Antibody variants against a FUR family transcriptional regulator

The surface this antibody covers is made of helices and their connecting loops, with arginines and lysines set among tyrosines, methionines and threonines. It belongs to a FUR family transcriptional regulator from Lachnospiraceae. All structures and outcomes here are predicted by a model, and none is measured by experiment.

Target sequence: MSSEQVIDRLKDNGCRITKQRRLIVDVIMGNDHSSCKDIYYQVMAKDKTVGMATVYRMIRVLEDIGVVNRIDMIEINNE

Starting antibody variable domains: VH: QVQLVQSGAEVKKPGASVKVSCKAFGYTFTDGFTHWVRQAPGQGLEWVGWIDTEIGETNYAQKFQGRVTMTRDTSISTAYMELSRLRSDDTAVYYCARQDEDDTNIYIWGQGTMVTVSS VL: DIQMTQSPSSVSASVGDRVTIACRASESILFNVNWYQQRPGKAPQLLIYAADILASGVPSRFSGSGSGTDFTLTINSLQPEDFATYYCQQQFDLELTFGGGTKLEIK

Structure prediction before any mutation:
């Protein structure tokens, strides 16, 4: 599923599309099996005004509409 | 225009609970997070937690885990913080503050609610 | 959690002075620092977010800088209304933390 298809699905589900939400979608769709924190780091690299809570909220929305599955994320580095 | 109005001052005994309300005006209540921050007399700011006002998901500071419950009622645009098993060092002004989902650079703060815990 | 160490804890200054307040994070938080002003008896107000971006309506005499672990707030040419307490705050982690505050007093 492309980022634009995800955006269309969000709109169809009544979700407002903002610059920050579009950025988060773009990062998520490019990073299969990434942790929420890894997604956040990549979002931060592109827009430093985005907070962790905003990223987690967007991931929750995407999970609710069936785009992502949070429990399938795999963290490779266990410190 | 954008405003958070909190419930009035409370005086409680140790062991009791307190529930503070925070009513939002002038924005879509579910477009962001409500934070709770407290300040003991003469002390600094201490974050208590936040609630996602759309879905009710919460995140609490470890210090308050097990004693704090944050809820909201979207029909009246109101967030709540309940703190249980109060002790004297819970005496503080409790603030609610709004964080916009799309613009993390704006926090609108309530006026604060004084909670006094004394025997 | 991420500790924020703020210094100095207080400073005395005169109108027209330049003041610099420091904040150090216990680990790298990139640009995730906000600065707040709290006047006596009032709720805090946001001054700076993302380390160096002025909040709407904040005078240009305020500026922020830093990234990683070391951050500063600078107030150029202090005005009478700037005598207040200033807090840094990180929002890098899900558990937010504040610095201990810096009280700016009139000399």
């Amino acid at each position: 599923m492309s980022s634009e298809q995800v955006i269309d699905r969000l709109k169809d589900n009544g979700c407002r599309i903002t610059k920050q939400r579009r950025l988060i979608v773009d990062v998520i769709m490019g990073n299969d099996h990434s942790s929420c924190k890894d997604i956040y780091y990549q979002v931060m690299a592109k827009d430093k005004t985005v907070g962790m809570a905003t990223v987690y909220r967007m991931i929750r929305v995407l999970e609710d509409i069936g785009v992502v599955n949070r429990i399938d994320m795999i963290e490779i580095n266990n410190e | 225009q954008v405003q958070l109005v909190q419930s009035g001052a409370e005086v409680k005994k140790p062991g009791a609970s307190v529930k503070v309300s925070c009513k939002a005006f002038g924005y879509t209540f579910t477009d962001g997070f409500t934070h709770w921050v407290r300040q003991a007399p003469g002390q600094g700011l201490e974050w208590v937690g936040w609630i996602d006002t759309e879905i009710g998901e919460t995140n609490y500071a470890q210090k308050f885990q097990g004693r704090v419950t944050m809820t909201r009622d979207t029909s009246i645009s109101t967030a709540y913080m309940e703190l249980s098993r109060l002790r004297s060092d819970d005496t503080a002004v409790y603030y609610c503050a709004r964080q916009d989902e799309d613009d993390t650079n704006i926090y609108i703060w309530g006026q604060g609610t004084m909670v006094t815990v004394s025997s | 959690d991420i500790q924020m160490t703020q210094s100095p804890s207080s400073v005395s200054a005169s109108v027209g002075d330049r003041v610099t307040i420091a904040c150090r994070a216990s680990e790298s938080i990139l640009f995730n620092v906000n600065w707040y002003q709290q006047r006596p008896g009032k709720a805090p107000q946001l001054l700076i977010y993302a380390a160096d971006i002025l909040a709407s309506g904040v005078p240009s005499r305020f500026s922020g800088s830093g990234s990683g672990t070391d951050f500063t707030l600078t107030i150029n040419s202090l005005q009478p209304e700037d005598f207040a307490t200033y807090y840094c705050q990180q929002q890098f982690d899900l558990e937010l933390t504040f610095g201990g505050g810096t009280k700016l007093e009139i000399k």

Residues are numbered sequentially along each chain. Each variant is built on, and compared with, the best design so far, called the working design.

Q: What does heavy-chain I55W + D102Q do? Ile55, in CDR-H2, rests against target Arg60. Asp102, in CDR-H3, forms a salt bridge with target Arg16, touches Thr18 and hydrogen-bonds through its backbone to Gln20.

A: Predicted binding is essentially unchanged, and the starting design stays. Trp55 contacts target Cys15 and Val61 instead of Arg60, while Gln102 keeps only Thr18. A gain at one site may offset a loss at the other, but the pair cannot show this.

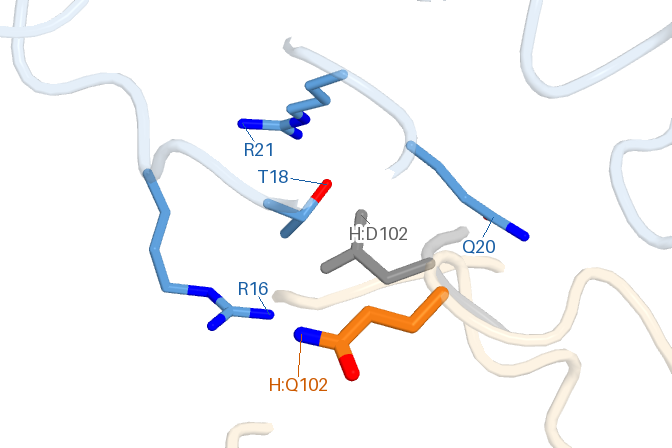
Heavy-chain D102Q, with the old side chain gray, the new one orange, and target Arg16, Thr18, Gln20 and Arg21 blue. The close-ups each come from a single predicted structure, whose polar contacts are dashed; the description keeps to bonds found in a majority of the models.

Q: Heavy-chain Glu57, in CDR-H2, forms a salt bridge with target Arg60. What follows from E57R?

A: Predicted affinity decreases. The model cannot place this variant reliably, so its contacts are unknown. Repulsion between the new arginine and target Arg60 is a plausible cause.

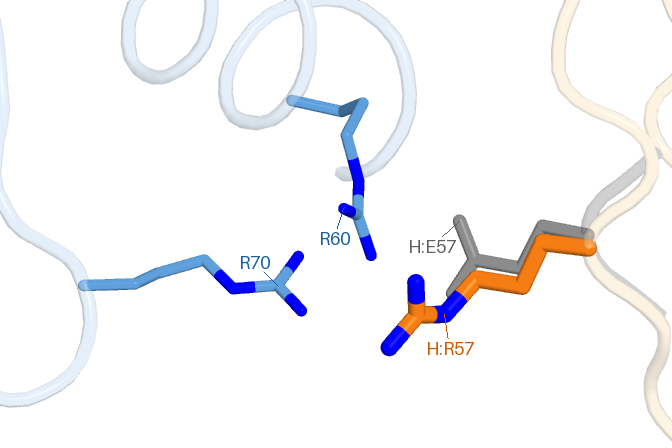
Heavy-chain E57R, overlaid on the earlier design's pose, with target Arg60 and Arg70.

Q: How does heavy-chain I55F fare, replacing the isoleucine that lies against target Arg60?

A: The modelled interface improves, and this becomes the working design. Phe55 keeps target Arg60 and also reaches Val61 and Asp64. Its flat ring probably covers more of the helix face than isoleucine can, including the nonpolar stems of the charged side chains.

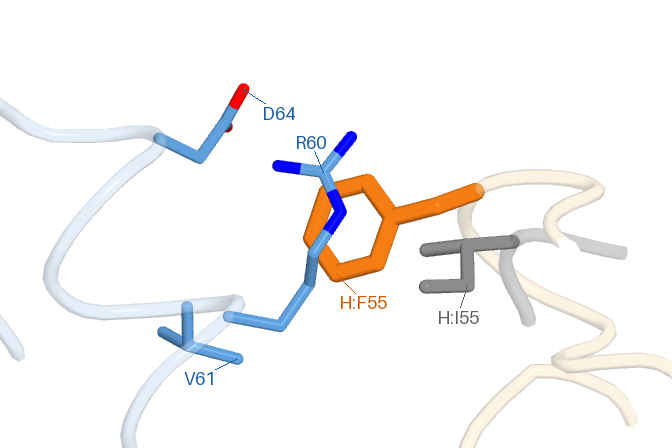
Heavy-chain I55F beside target Arg60, Val61 and Asp64.

Q: In the working design, heavy-chain Thr104 of CDR-H3 has no consistent contact with the target. What about T104G?

A: This variant is more likely to bind, by the model, and T104G is carried forward. Gly104 only grazes target Thr54, and some contacts elsewhere disappear, including the bridge from heavy-chain Glu57 to target Arg60. The contacts do not explain the gain, though glycine may let the loop bend more comfortably.

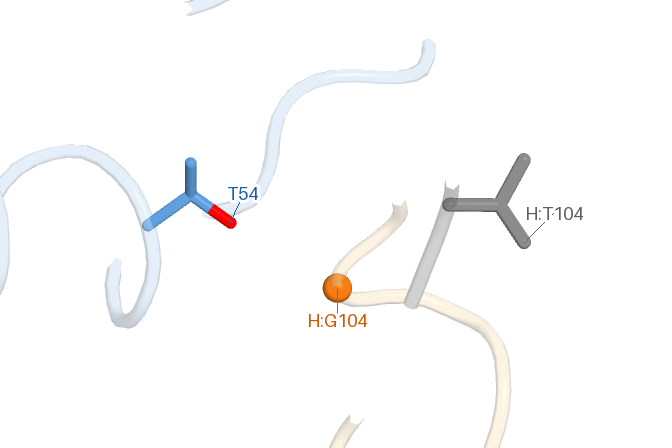
Heavy-chain T104G near target Thr54, with the old binder overlaid on the new pose.

Q: Light-chain Leu94, in CDR-L3, nestles against target Met52, Ala53 and Tyr56. What happens with L94Y?

A: Predicted binding is greatly reduced. Tyr94 retains target Tyr56 but loses Met52 and Ala53. A long, rigid ring seems to fit this nonpolar patch less well than the compact branch of leucine.

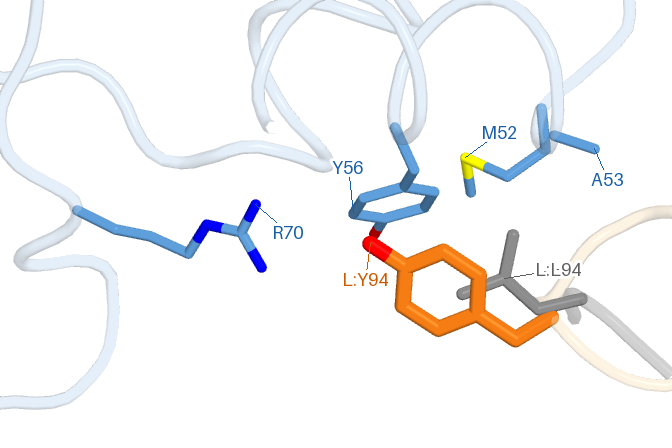
Light-chain L94Y with target Met52, Ala53, Tyr56 and Arg70.

Q: What is the effect of heavy-chain G32Y, at a CDR-H1 glycine that just brushes target Arg57?

A: It is predicted to weaken binding. Tyr32 makes only glancing contact with target Arg16 and Arg57, while heavy-chain Glu101 loses its salt bridge to Arg57 and gains one to Arg16. The ring may disturb neighbouring charge pairs while adding little itself.

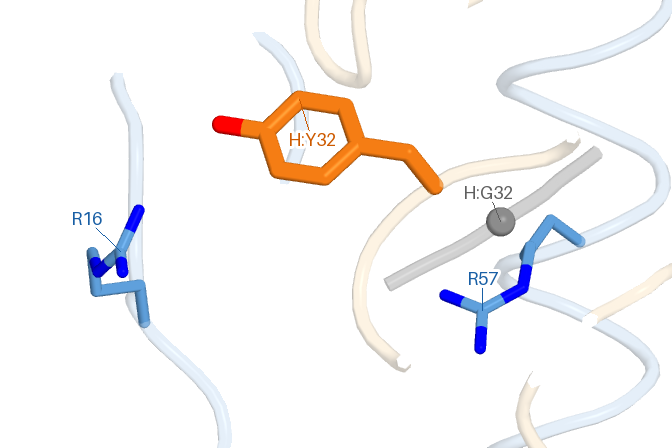
Heavy-chain G32Y with target Arg16 and Arg57.

Q: Heavy-chain Asp31, in CDR-H1, now lightly touches target Arg57, and light-chain Leu94 meets target Met52, Ala53 and Tyr56. How does heavy-chain D31T + light-chain L94W compare?

A: The modelled interface deteriorates sharply. Thr31 keeps the same faint contact, but Trp94 holds only target Tyr56. The resemblance to L94Y points to the bulky ring, although neither replacement is tested alone.

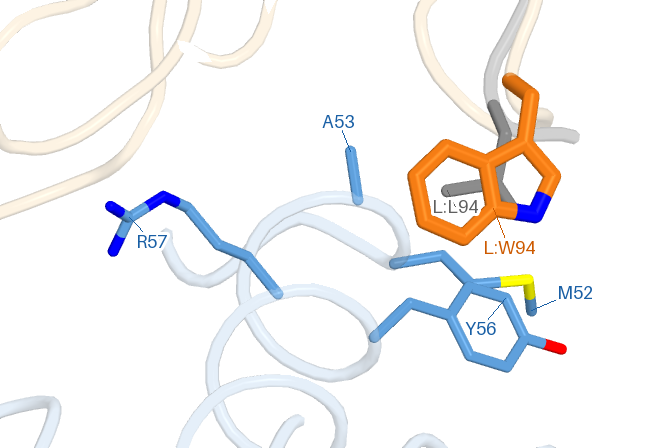
Light-chain L94W with target Met52, Ala53, Tyr56 and Arg57.

Q: Heavy-chain Phe55 lies across target Arg60, Val61 and Asp64. What does F55R do?

A: Predicted affinity decreases steeply. Arg55 forms salt bridges with target Glu63 and Asp64 and a hydrogen bond to the Arg60 backbone, but it loses Val61 and brings its positive charge close to that of Arg60. Heavy-chain Phe33 also parts from target Ala53 and Arg57. Repulsion and lost packing apparently outweigh the new bridges.

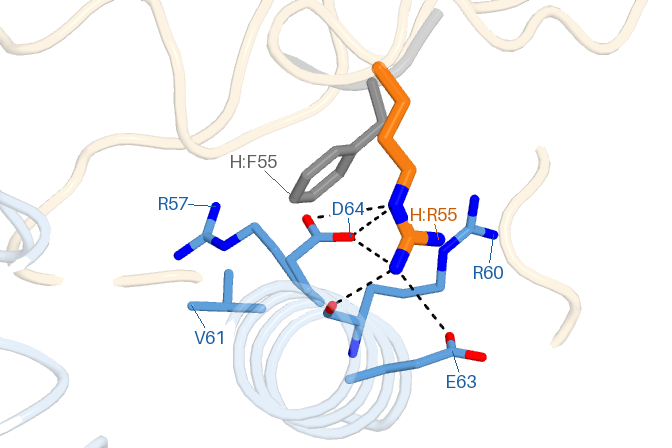
Heavy-chain F55R with target Arg60, Val61, Glu63 and Asp64.

Q: What comes of heavy-chain F55D + light-chain I53N? Phe55 covers target Arg60, Val61 and Asp64, and Ile53, in CDR-L2, leans on target Lys48.

A: By the model, this variant is far less likely to bind. Asp55 pairs with target Arg60 but gives up the ring's packing, and Asn53 only skims target Lys48 and Thr49. Both replacements remove nonpolar contact, so either could contribute.

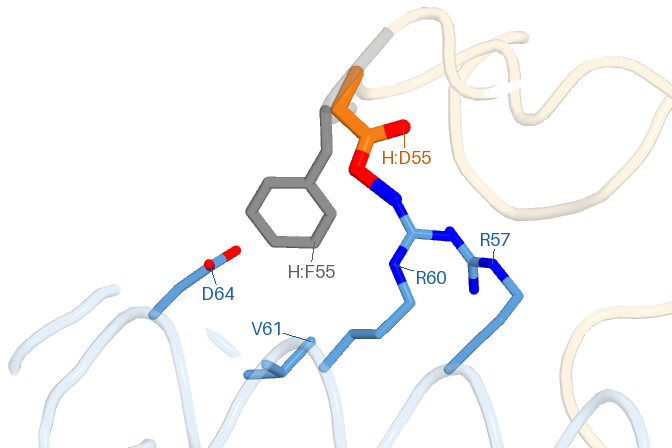
Heavy-chain F55D with target Arg57, Arg60, Val61 and Asp64.

Q: And heavy-chain F55D + E101D? Phe55 covers the same helix face, while Glu101, in CDR-H3, forms salt bridges with target Arg21 and Arg57.

A: Predicted binding is much reduced. Asp55 bridges to target Arg60 but sits near the like charge of Asp64. Asp101 keeps the glutamate's bridges, presses against target Arg57 and adds a backbone hydrogen bond to Thr54. Losing the phenylalanine is the likelier cause, though it is not isolated here.

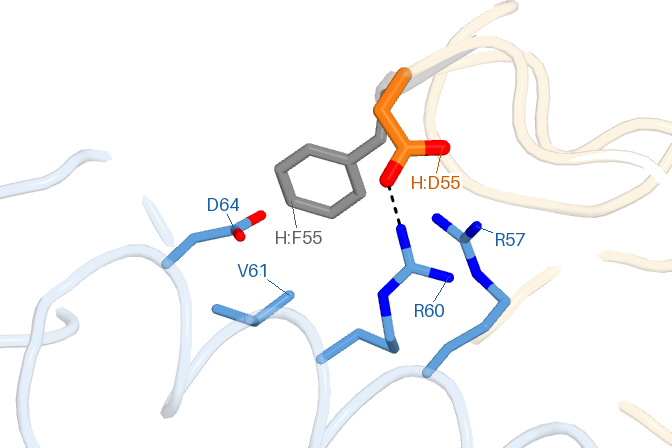
Heavy-chain F55D among target Arg57, Arg60, Val61 and Asp64.

Q: Heavy-chain Gly32 grazes target Arg57, and light-chain Ile53 rests on target Lys48. How does heavy-chain G32Y + light-chain I53T fare?

A: The modelled interface deteriorates. Tyr32 adds no firm contact, and Thr53 only brushes target Lys48 and Thr49. Heavy-chain Glu101 again trades target Arg57 for Arg16. G32Y alone gives a similar result, so the share due to I53T is unclear.

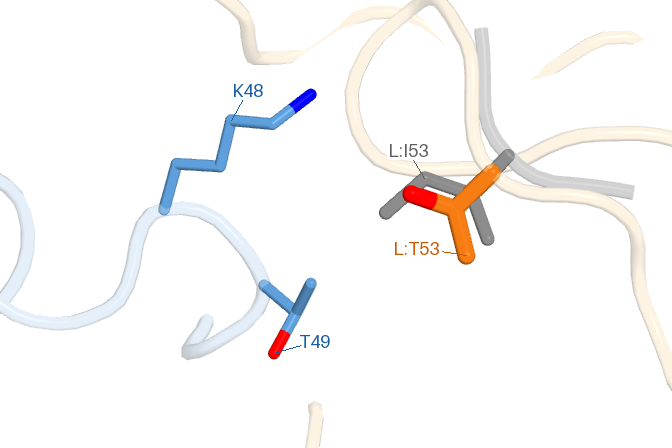
Light-chain I53T with target Lys48 and Thr49.

Q: What happens with heavy-chain W50K, at a CDR-H2 tryptophan in marginal contact with target Tyr56?

A: It is predicted to weaken binding greatly. Lys50 scarcely reaches target Ala53, and heavy-chain Phe33 and Glu57 both lose hold of target Tyr56. The tryptophan probably supports these neighbours, so a residue can matter while making little direct contact.

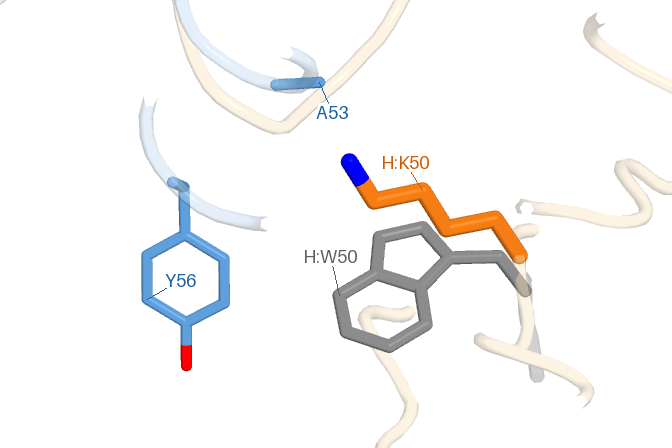
Heavy-chain W50K with target Ala53 and Tyr56.

Q: In CDR-H3, heavy-chain Glu101 bridges to target Arg21 and Arg57, while heavy-chain Asp103 has no stable target partner. What does E101D + D103H do?

A: Predicted affinity increases, and both replacements join the working design. Asp101 keeps the bridges, fits against target Arg57 and hydrogen-bonds through its backbone to Thr54. His103 lies against target Gln20 and Thr49, hydrogen-bonds to the side chain and backbone of Thr49, and makes a backbone-to-backbone hydrogen bond with Gly51. The shorter acid and the polar ring may together seat the loop more closely, but the credit cannot be divided.

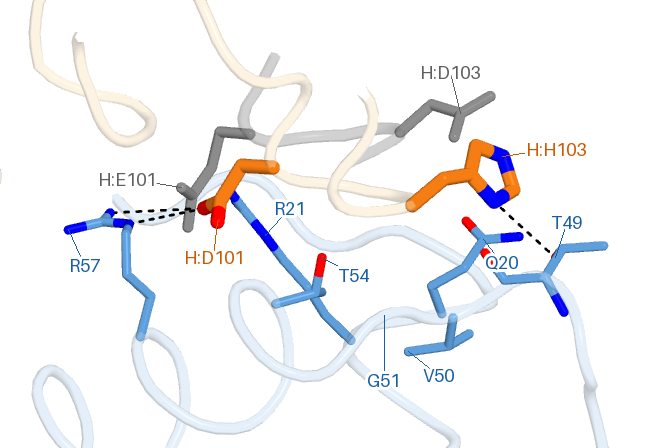
Heavy-chain E101D + D103H with target Gln20, Arg21, Thr49, Gly51, Thr54 and Arg57.

Q: What about heavy-chain F55K, which replaces the ring over target Arg60, Val61 and Asp64?

A: The variant is less likely to bind, by the model. Lys55 forms a salt bridge with target Asp64 but loses the ring's packing. Once more, a charge pair seems a poor exchange for covering this helix.

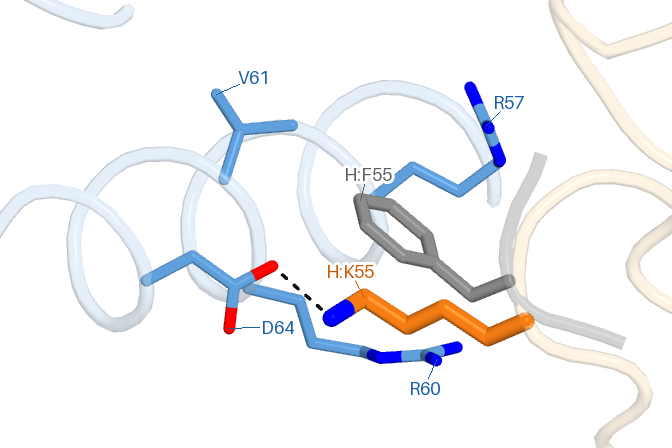
Heavy-chain F55K with target Arg57, Arg60, Val61 and Asp64.

Q: Light-chain Phe31, in CDR-L1, lies against target Lys48. What follows from F31D?

A: Predicted binding is about the same, so Phe31 stays. Asp31 touches target Met44 and Lys48 and forms a salt bridge with the latter. Lysine has a nonpolar stem and a charged tip, which may let a ring and an acid serve equally well.

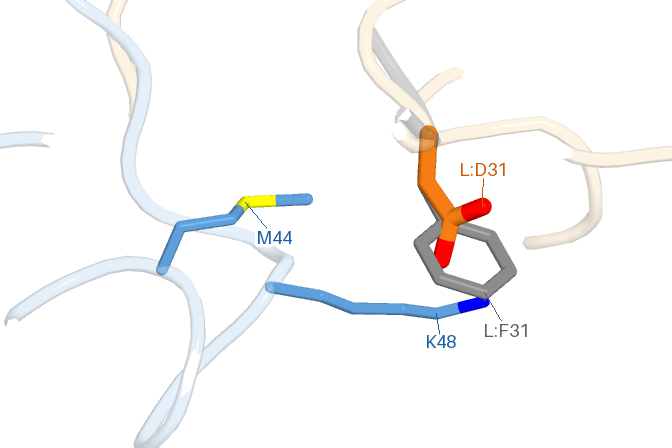
Light-chain F31D with target Met44 and Lys48.

Q: How does heavy-chain D102N compare, given that Asp102 bridges to target Arg16 and touches Thr18?

A: Predicted affinity hardly moves, and the working design keeps Asp102. Asn102 loses the bridge but hydrogen-bonds to target Thr18 and lies against Thr18 and Gln20. These neutral contacts may make up for the missing charge.

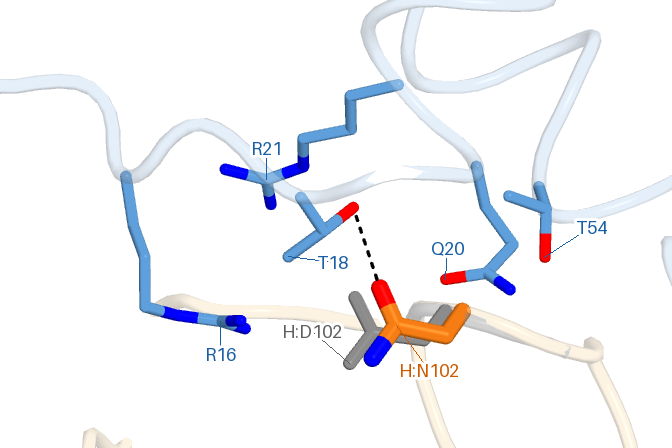
Heavy-chain D102N with target Arg16, Thr18 and Gln20.

Q: Heavy-chain Asp52, in CDR-H2, sits against target Arg57 in a salt bridge, and light-chain Leu94 contacts target Met52, Ala53 and Tyr56. What does heavy-chain D52E + light-chain L94Y do?

A: The modelled interface deteriorates severely. Glu52 keeps the aspartate's contacts, but Tyr94 loses target Ala53, and heavy-chain His103 loses its hydrogen bonds to target Thr49. L94Y is very costly alone and could account for this, leaving the effect of D52E uncertain.

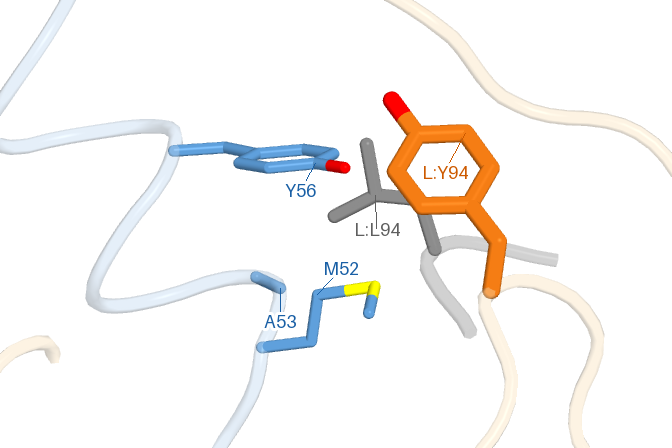
Light-chain L94Y with target Met52, Ala53 and Tyr56.

Q: With heavy-chain Asp101 and His103 in place, what does heavy-chain G32Y do? Gly32 still only skims target Arg57.

A: Predicted binding is reduced. Tyr32 brushes target Arg16 and Arg57. Heavy-chain Asp101 gains a bridge to Arg16, but both it and heavy-chain Asp52 lose their packing against Arg57, and heavy-chain Asp31 loses its bridge to target Arg21. As before, added bulk seems to unsettle the acids around Arg57.

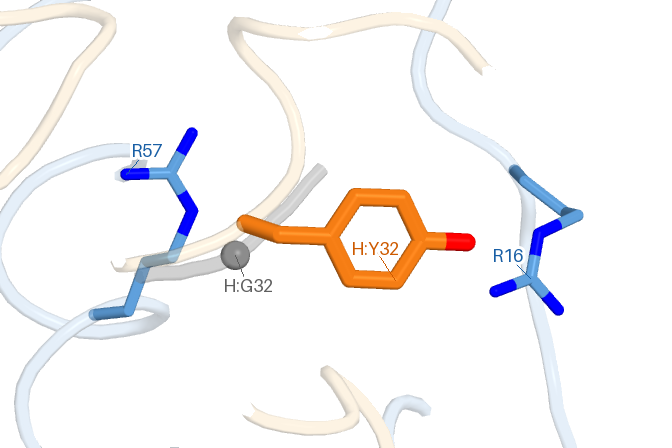
Heavy-chain G32Y beside target Arg16 and Arg57.

The best design overall carries heavy-chain I55F + E101D + D103H + T104G. By the model, it is far more likely to bind than the starting design, and its interface is predicted with confidence.

Final sequence: VH: QVQLVQSGAEVKKPGASVKVSCKAFGYTFTDGFTHWVRQAPGQGLEWVGWIDTEFGETNYAQKFQGRVTMTRDTSISTAYMELSRLRSDDTAVYYCARQDDDHGNIYIWGQGTMVTVSS VL: DIQMTQSPSSVSASVGDRVTIACRASESILFNVNWYQQRPGKAPQLLIYAADILASGVPSRFSGSGSGTDFTLTINSLQPEDFATYYCQQQFDLELTFGGGTKLEIK

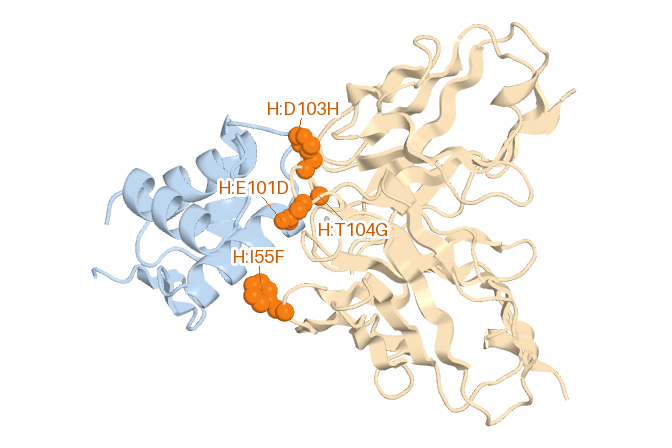
The whole final complex, with the target pale blue, the binder pale orange and the side chains that differ from the start as orange spheres.

The predictions favor a binder that meets this target's positive charges with acids. Heavy-chain Asp52, Glu54 and Asp101 surround target Arg57, and heavy-chain Asp31, Asp101 and Asp102 between them engage target Arg16 and Arg21. Light-chain Asp52 and Asp93 pair with target Lys48 and Lys37, respectively. Some positions allow a choice: heavy-chain 102 does about as well with asparagine, and light-chain 31 accepts phenylalanine or aspartate.

They also favor nonpolar side chains of a fitting size: phenylalanine at heavy-chain 55 over target Arg60, Val61 and Asp64, and leucine at light-chain 94 against target Met52, Ala53 and Tyr56. Light-chain Leu30 and Phe92 cover the patch formed by target Tyr40, Tyr41 and Met44. In CDR-H3, the preferred combination is heavy-chain Asp101, His103 and Gly104, which hydrogen-bonds to target Thr49, Gly51 and Thr54.

The predictions argue against a charged residue at heavy-chain 55, arginine at heavy-chain 57, lysine in place of heavy-chain Trp50, tyrosine in place of heavy-chain Gly32, and a large aromatic ring at light-chain 94. On this surface, they favor keeping close packing over trading it for another salt bridge.